A phenylalanine in an aromatic-rich loop marks the binding site on this target, a transcobalamin-like C-terminal domain-containing protein from Actinacidiphila. Its partner is a helical minibinder of 71 residues. All structures and outcomes here come from computation, and none was measured in an experiment.

Target sequence: MFRTRTPRIAFGVAALGLAAVGATAAPAAAEPSAASAAPALVQLSVVDATHTVFKGLVLTNGHTVTTASGGTHVCDGTNGGANPSRVPTPTAALDTAARLTHSSWDGPWYDSFSDYNVTTIAGETAGPGTYWNISVNGVSIPVGGCQFRIRTGDKVAFTITPF

Starting binder: MKKKLKTIFKKFQKKFKKPKEKLKKELEEDPGNPDLLNFIRMFFFRFFQKNGFKIDNPEELDELLKEFLEQ

A model of the two together, with the target as the first chain:
């Protein structure tokens, strides 16, 4: 069973110009970053045009992923500066599920977005005029799947969607 | 609805100004890359829908993409 550390961010409130008064023993750290989030337990679904390909609970955190088309890159929410530190992400959830089920996913990496374009899940490539849409709790995410923070209890869906 | 479209497009240009410079470089290195173009189309489509404008046809989406890249 993992140990949860309660992140106590004594720093990182730069907007107030305040260093934490009398904070115990914290070293004079560099500019504080937000603490890395704990892993999230999410419900992941993968839905093609006609079927639910996968549906299940996934415990994940942001982590480094590798695809055949896109190589190895972080997928931990810090992508593009979207989050100040590691958080669980939809594409990390997909990657964790693929590892646990001995399935795969693929997509090229684009530096311009600091993210993967998820093109293929479990051998199913989004066809012409469609794409793998990523939604959280029924709402399409406005950023790439390595940038959006997810939390325990979220419903994460990858769904083939027409433009 | 041309005014609404132009307003949303200007918001998109402002939000994606920095990625646009890298995107142009990536397209120069791999001209007409269909995966990259579809990835950009996805962001246009989602951004416009979030702002209350549904792009109904692929020609309009591609016209916006061309205009974005040319500026």
């Amino acid at each position: 069973m993992f140990r949860t550390r309660t992140p106590r961010i004594a720093f990182g409130v730069a907007a107030l110009g305040l260093a934490a008064v009398g904070a115990t023993a914290a070293p004079a750290a560099a500019e504080p970053s937000a603490a890395s989030a704990a892993p999230a337990l999410v419900q992941l679904s993968v839905v093609d045009a006609t079927h639910t390909v996968f549906k299940g609970l996934v415990l994940t955190n942001g982590h480094t992923v590798t695809t055949a088309s896109g190589g190895t890159h972080v997928c931990d929410g810090t992508n593009g500066g979207a989050n100040p530190s590691r958080v669980p992400t939809p594409t990390a959830a997909l990657d964790t599920a693929a590892r646990l089920t001995h399935s795969s996913w693929d997509g090229p990496w684009y530096d311009s977005f600091s993210d993967y374009n998820v093109t293929t899940i479990a051998g199913e490539t989004a066809g012409p005029g469609t794409y793998w849409n990523i939604s959280v709790n029924g709402v399409s995410i406005p950023v790439g799947g390595c940038q959006f923070r997810i939390r325990t209890g979220d419903k994460v869906a990858f769904t083939i969607t027409p433009f | 609805m041309k005014k609404k479209l132009k307003t949303i497009f200007k918001k998109f240009q402002k939000k994606f100004k920095k990625p646009k410079e890298k995107l142009k470089k990536e397209l120069e290195e791999d001209p007409g890359n269909p995966d990259l173009l579809n990835f950009i189309r996805m962001f246009f489509f989602r951004f416009f829908q979030k702002n209350g404008f549904k792009i109904d046809n692929p020609e309009e989406l591609d016209e916006l993409l061309k205009e974005f890249l040319e500026q």

That phenylalanine is the target's F113. At the start, binder helix 1 meets the stretch from Y110 to F113, while helix 2 runs across the same loop and reaches Y131, V143 and F163. Residues numbered above 100 always belong to the target, and the rest to the binder. Each mutant is made from the working design, the best so far, and compared with it.

## Mutant 1: F39L

Could F39L weaken the interaction with the target? Yes, it is predicted to weaken it greatly.

F39, in helix 2, rests against the target's Y110, F113, Y116 and N117. Leucine is also hydrophobic, but smaller and without a flat ring, so it may cover this aromatic patch less well. The mutant cannot be placed reliably on the target, and the starting design stays.

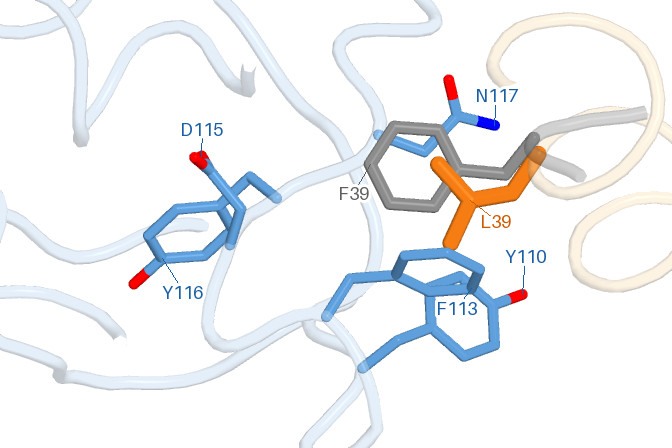
F39L beside target Y110, F113, Y116 and N117, with the old side chain gray, the new one orange and target residues blue. Each close-up shows one of several predicted models, with close polar atoms joined by dashes; the description keeps to bonds found in a majority of the models.

## Mutant 2: E26R and L61V

Do E26R and L61V make a better or a worse binder? A far worse one, by prediction.

E26, in helix 1, hydrogen-bonds to S112 and to the backbone of D111 and S112. L61, in helix 3, only grazes F163. Arginine might seem a better neighbor for the acidic D111, but its side chain cannot accept hydrogen bonds as glutamate does. That is a plausible cause, though two mutations and an uncertain binding position leave it unproven.

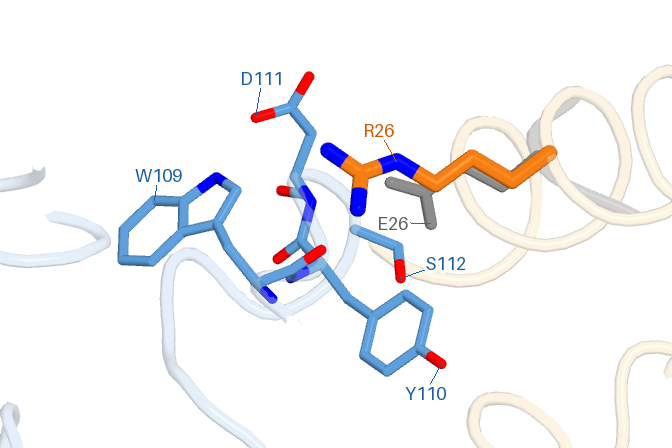
E26R, overlaid on the earlier pose, near target Y110, D111 and S112.

## Mutant 3: N33D

What is the predicted effect of N33D on binding? Strongly positive.

N33, in a binder loop, hardly reaches Y110. D33 lies against that tyrosine and hydrogen-bonds to it. Aspartate is about the size of asparagine, but its charged carboxylate is a stronger acceptor, well suited to a tyrosine hydroxyl, which probably explains the gain. Elsewhere, D35 picks up T119 and E26 eases away from D111. N33D enters the working design.

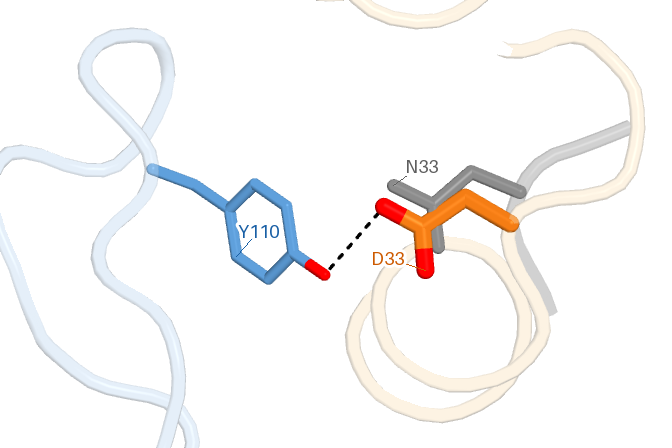
N33D beside target Y110.

## Mutant 4: F43E, F45A and R46E

Are F43E, F45A and R46E a help, a hindrance or neither? A large hindrance to modelled binding.

All three lie in helix 2. F43 bridges F113 and V143, F45 leans on F163, and R46 hydrogen-bonds to the backbone of I141. The mutations put a charge between hydrophobic groups, remove a ring and replace a hydrogen-bond donor with an acceptor. Any of these could hurt, and no dependable complex emerges to tell them apart.

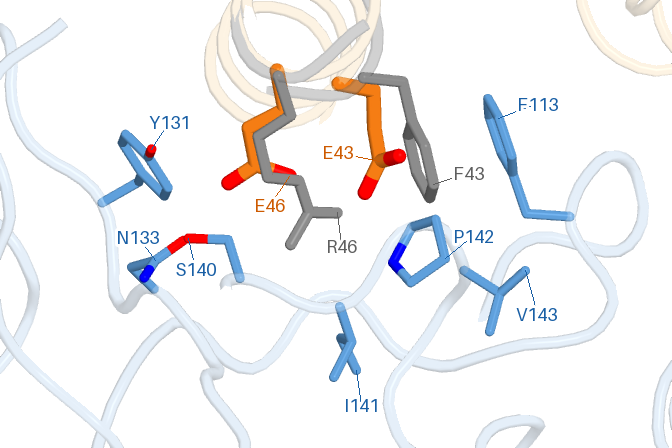
R46E and F43E, overlaid on the earlier pose, near target F113, I141, P142 and V143.

## Mutant 5: E26K, L36I and F39L

Do E26K, L36I and F39L render the binder less effective? Yes, it is expected to bind far less well.

L36, in helix 2, touches Y110 and makes a backbone hydrogen bond to it. Isoleucine branches closer to the backbone and might disturb that fit. Lysine at 26 also gives up the carboxylate, and leucine at 39 the ring. The model finds no convincing placement, so the blame cannot be divided.

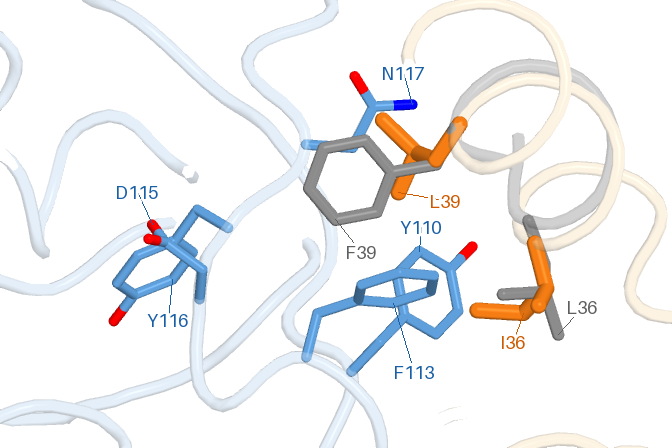
F39L and L36I, overlaid on the earlier pose, near target Y110, F113, Y116 and N117.

## Mutant 6: K22V, E26Y and D33I

Do K22V, E26Y and D33I make the association less stable? Yes, much less stable in the prediction.

K22, in helix 1, lies along S112, and valine has a shorter reach. The other mutations remove the carboxylates that bond to the D111–S112 stretch and to Y110. The binder's position becomes uncertain, which suggests that nonpolar bulk is a poor substitute for these polar contacts, although no mutation is isolated.

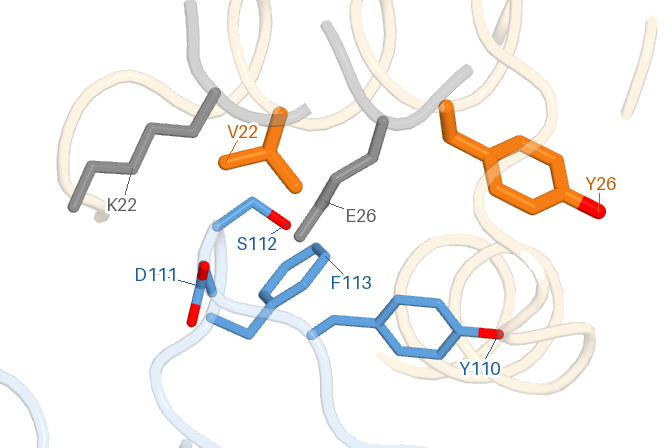
E26Y and K22V, overlaid on the earlier pose, near target Y110, D111, S112 and F113.

## Mutant 7: K22A, E26D and D35T

Could K22A, E26D and D35T weaken the interaction? Yes, the computed weakening is large.

Alanine and aspartate shorten the helix 1 side chains that reach S112. D35, in helix 2, touches P108 and T119 and makes a backbone hydrogen bond to N117. Threonine keeps that backbone but changes shape and charge. Looser contact along the target loop is a reasonable guess, but there is no trustworthy structure to check.

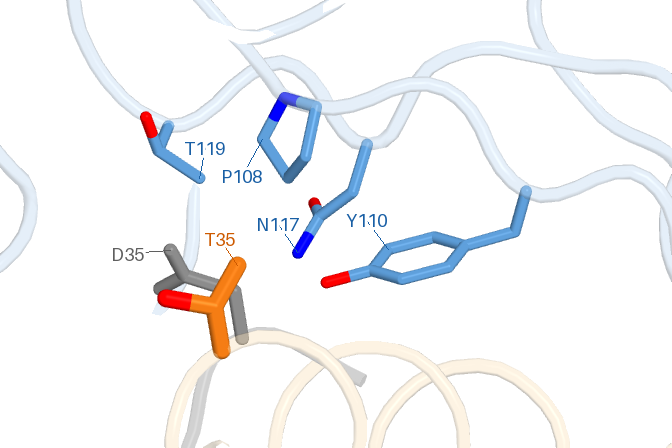
D35T, overlaid on the earlier pose, near target P108, Y110, N117 and T119.

## Mutant 8: F39L

With D33 now in place, does F39L make a better or a worse binder? A worse one, the model predicts.

This time the complex is clear enough to read. L39 keeps Y110, F113 and N117 but loses Y116, consistent with a smaller side chain covering less of the patch. The drop is milder than before, perhaps because D33 helps hold the binder in position. The working design keeps F39.

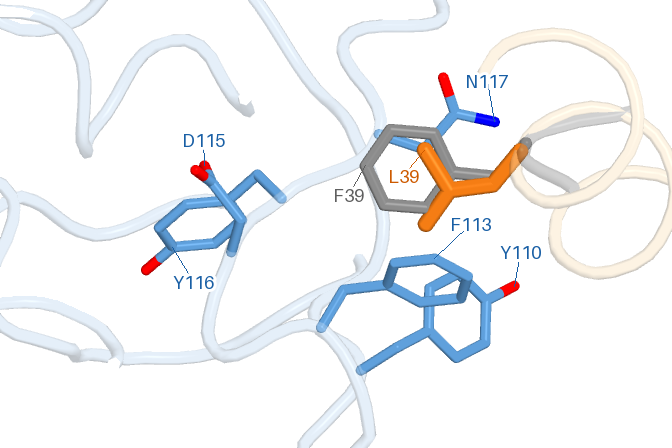
F39L among target Y110, F113, Y116 and N117.

## Mutant 9: P19L and E26N

What is the expected effect of P19L and E26N on binding? Negative.

In helix 1, P19 only brushes S112, whereas L19 rests on both S112 and F113. L23 also gains those partners, while F16 loses F113. N26 keeps a hydrogen bond to S112 but gives up the bonds to the target backbone and the contact with Y110. The added hydrophobic contact apparently does not make up for these losses.

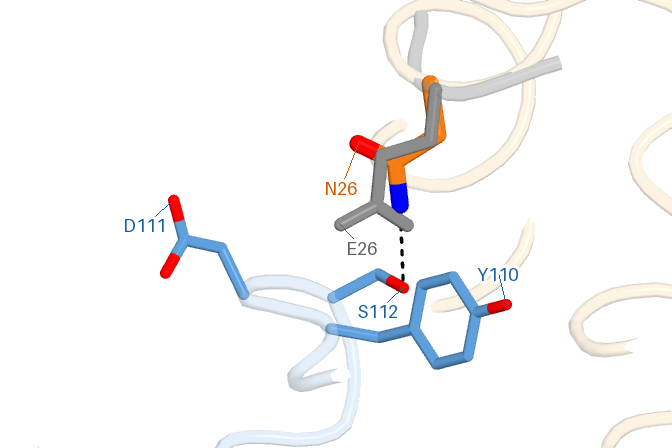
E26N near target Y110, D111 and S112.

## Mutant 10: F39S

Is F39S a help, a hindrance or neither? A severe hindrance to predicted binding.

Serine puts a small polar group where a ring meets Y110, F113 and Y116, and the binder no longer settles into a credible position. The likely reason is that this patch needs substantial hydrophobic cover, which leucine partly supplies and serine cannot.

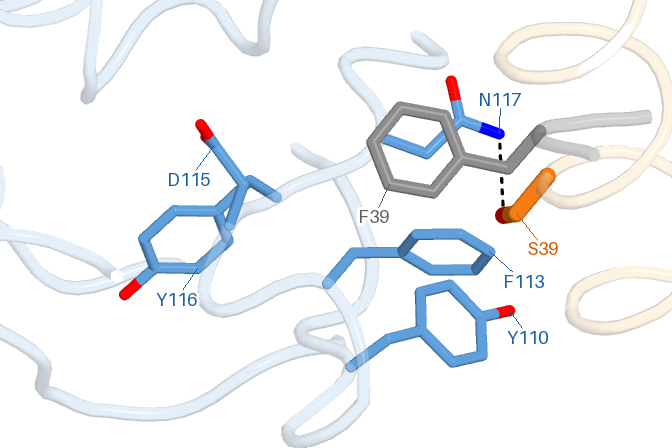
F39S, overlaid on the earlier pose, near target Y110, F113, Y116 and N117.

## Mutant 11: E26D

Does E26D render the binder less effective? Yes, it is predicted to bind less well.

Aspartate keeps the charge but is one methylene shorter. D26 loses glutamate's hydrogen bonds and only skims Y110, D111 and S112. F16 also slips off F113, and D33 no longer lies snugly against Y110. Since this mutation comes alone, it argues that position 26 needs reach, and that negative charge is not enough.

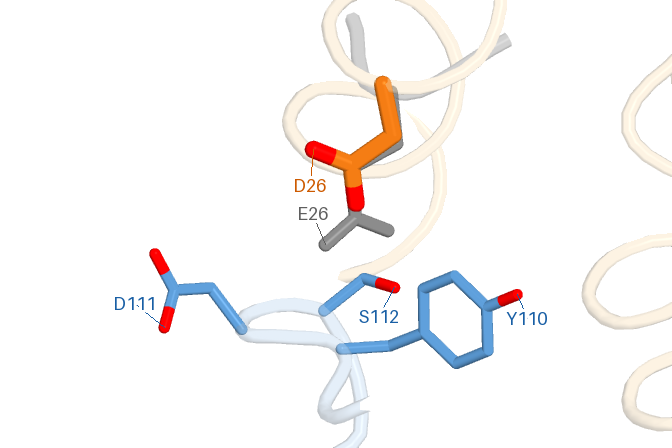
E26D near target Y110, D111 and S112.

## Mutant 12: F43L, K50D and L61R

Do F43L, K50D and L61R make the association less stable? Yes, its computed stability falls.

L43 retains F113 and V143, and position 50, in helix 2, stays at the fringe of P142. R61 trades leucine's nonpolar contact with F163 for a hydrogen bond to its backbone. F39 gains D115 and R46 gains S140, while D33 loosens against Y110. Reduced hydrophobic surface may matter, but these mixed changes do not single out a cause.

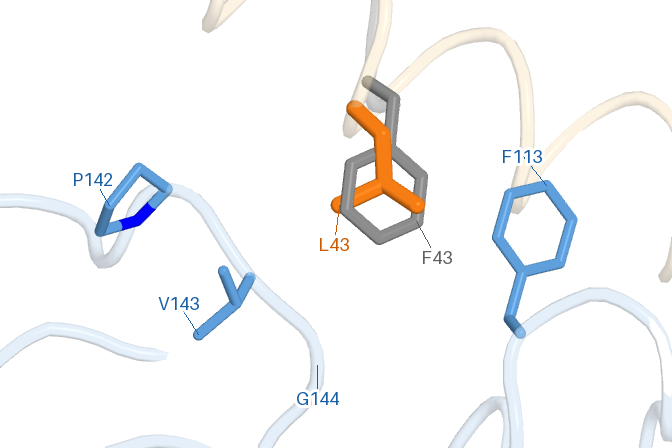
F43L near target F113, P142 and V143.

## Mutant 13: E26R and M42W

Could E26R and M42W weaken the interaction? Yes, a sharp weakening is predicted.

The flexible M42, in helix 2, fits against Y131 and F163, where a broad, rigid tryptophan might be crowded. However, arginine again removes the carboxylate at 26, which could suffice to explain the loss. With no reliable arrangement to inspect, tryptophan cannot be judged separately.

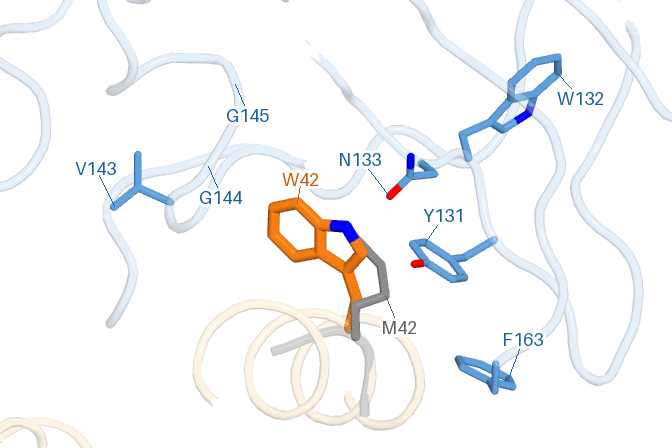
M42W, overlaid on the earlier pose, near target Y131, V143 and F163.

## Mutant 14: K50E

Does K50E make a better or a worse binder? Neither; predicted binding stays comparable.

Lysine and glutamate both make only glancing contact with the uncharged P142. Reversing the charge probably matters little because the position lies at the edge of the interface. The working design retains K50.

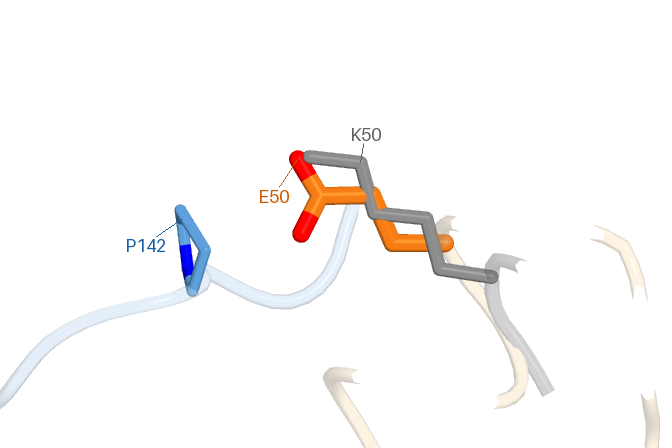
K50E near target P142.

## Mutant 15: L23V, F45K and Q49A

What is the modelled effect of L23V, F45K and Q49A on binding? Positive.

In helix 1, L23 is only loosely near S112 and F113, while V23 settles against F113. K45 keeps the contact with F163, plausibly through its long hydrocarbon stem. Position 49, in helix 2, has no lasting target contact either way. A closer fit at F113 may contribute, but the credit belongs to the set. All three join the working design.

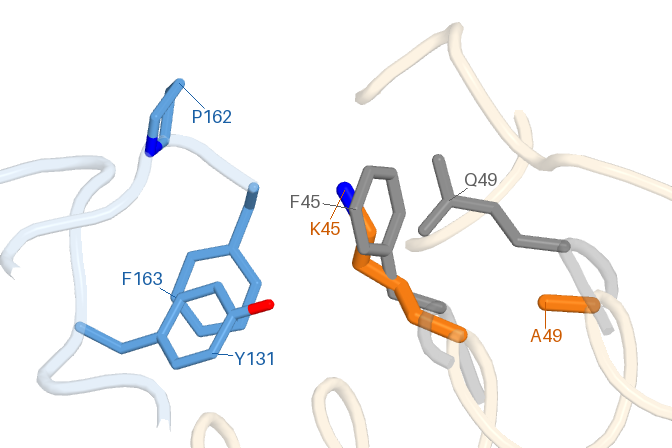
F45K and Q49A near target Y131, P162 and F163.

## Mutant 16: F16Y and F39L

Are F16Y and F39L a help, a hindrance or neither? A help to predicted binding.

Y16, in helix 1, keeps a ring against F113. L39 again holds Y110, F113 and N117 and loses Y116. Elsewhere, D35 gains Y110, K45 gains Y131, and R46 gains P142 while losing its hydrogen bond to the I141 backbone. Leucine alone was unfavorable in earlier designs, so its cost appears to depend on its surroundings. A small resettling of helix 2 may compensate, but neither mutation can be credited separately. Both are kept.

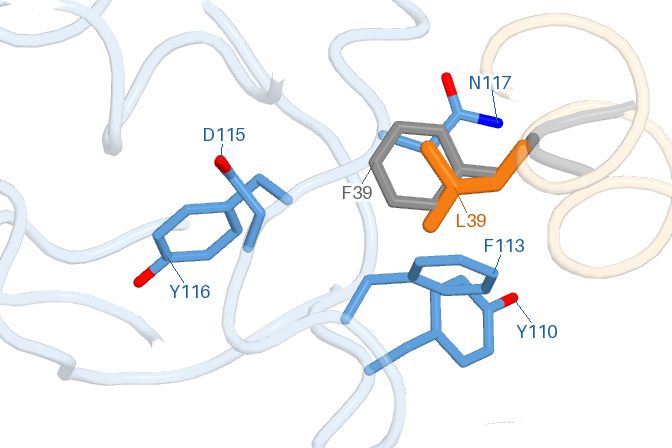
F39L beside target Y110, F113, Y116 and N117.

## The resulting design

Mutant 16 is the best overall, carrying F16Y, L23V, N33D, F39L, F45K and Q49A. It is predicted to bind far better than the starting design, and its interface is modelled with confidence.

Final binder: MKKKLKTIFKKFQKKYKKPKEKVKKELEEDPGDPDLLNLIRMFFKRFFAKNGFKIDNPEELDELLKEFLEQ

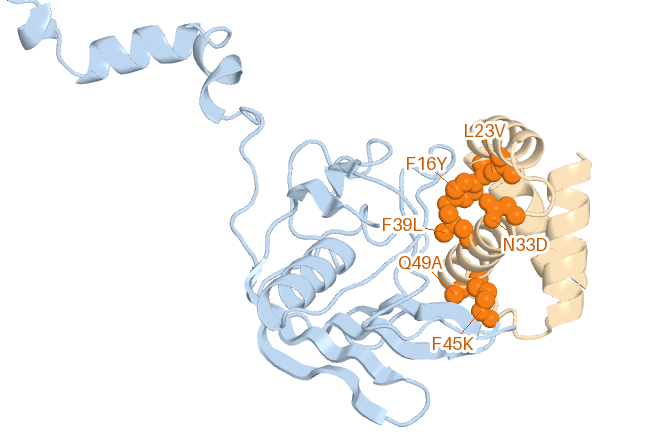
The final complex, with the target pale blue, the binder pale orange and side chains that differ from the start as orange spheres.

## What this target wants

The predictions favor carboxylates along the target's Y110–S112 stretch. Aspartate at binder position 33, bonded to Y110, gives the clearest single gain. Position 26 favors glutamate, long enough to hydrogen-bond to S112 and the loop backbone. Every mutant that replaces it fares worse, including those with a positive charge near D111.

Around F113, the predictions favor hydrophobic cover from positions 16, 23, 39, 40 and 43, with L36 against Y110. Position 39 needs a sizeable nonpolar side chain: phenylalanine outperforms leucine in the direct comparisons, though leucine serves alongside the later mutations.

Toward Y131, V143 and F163, the best model uses the long, flexible side chains of R41, M42, K45 and R46, with L61 beside F163. Their individual value is untested, but position 45 need not be aromatic, and position 50 tolerates either charge.

The predictions argue against shortening or reversing the charge of E26 and against a small polar residue at 39. More tentatively, since these came only in combinations, they disfavor acids at 43 and 46 and a bulky ring at 42.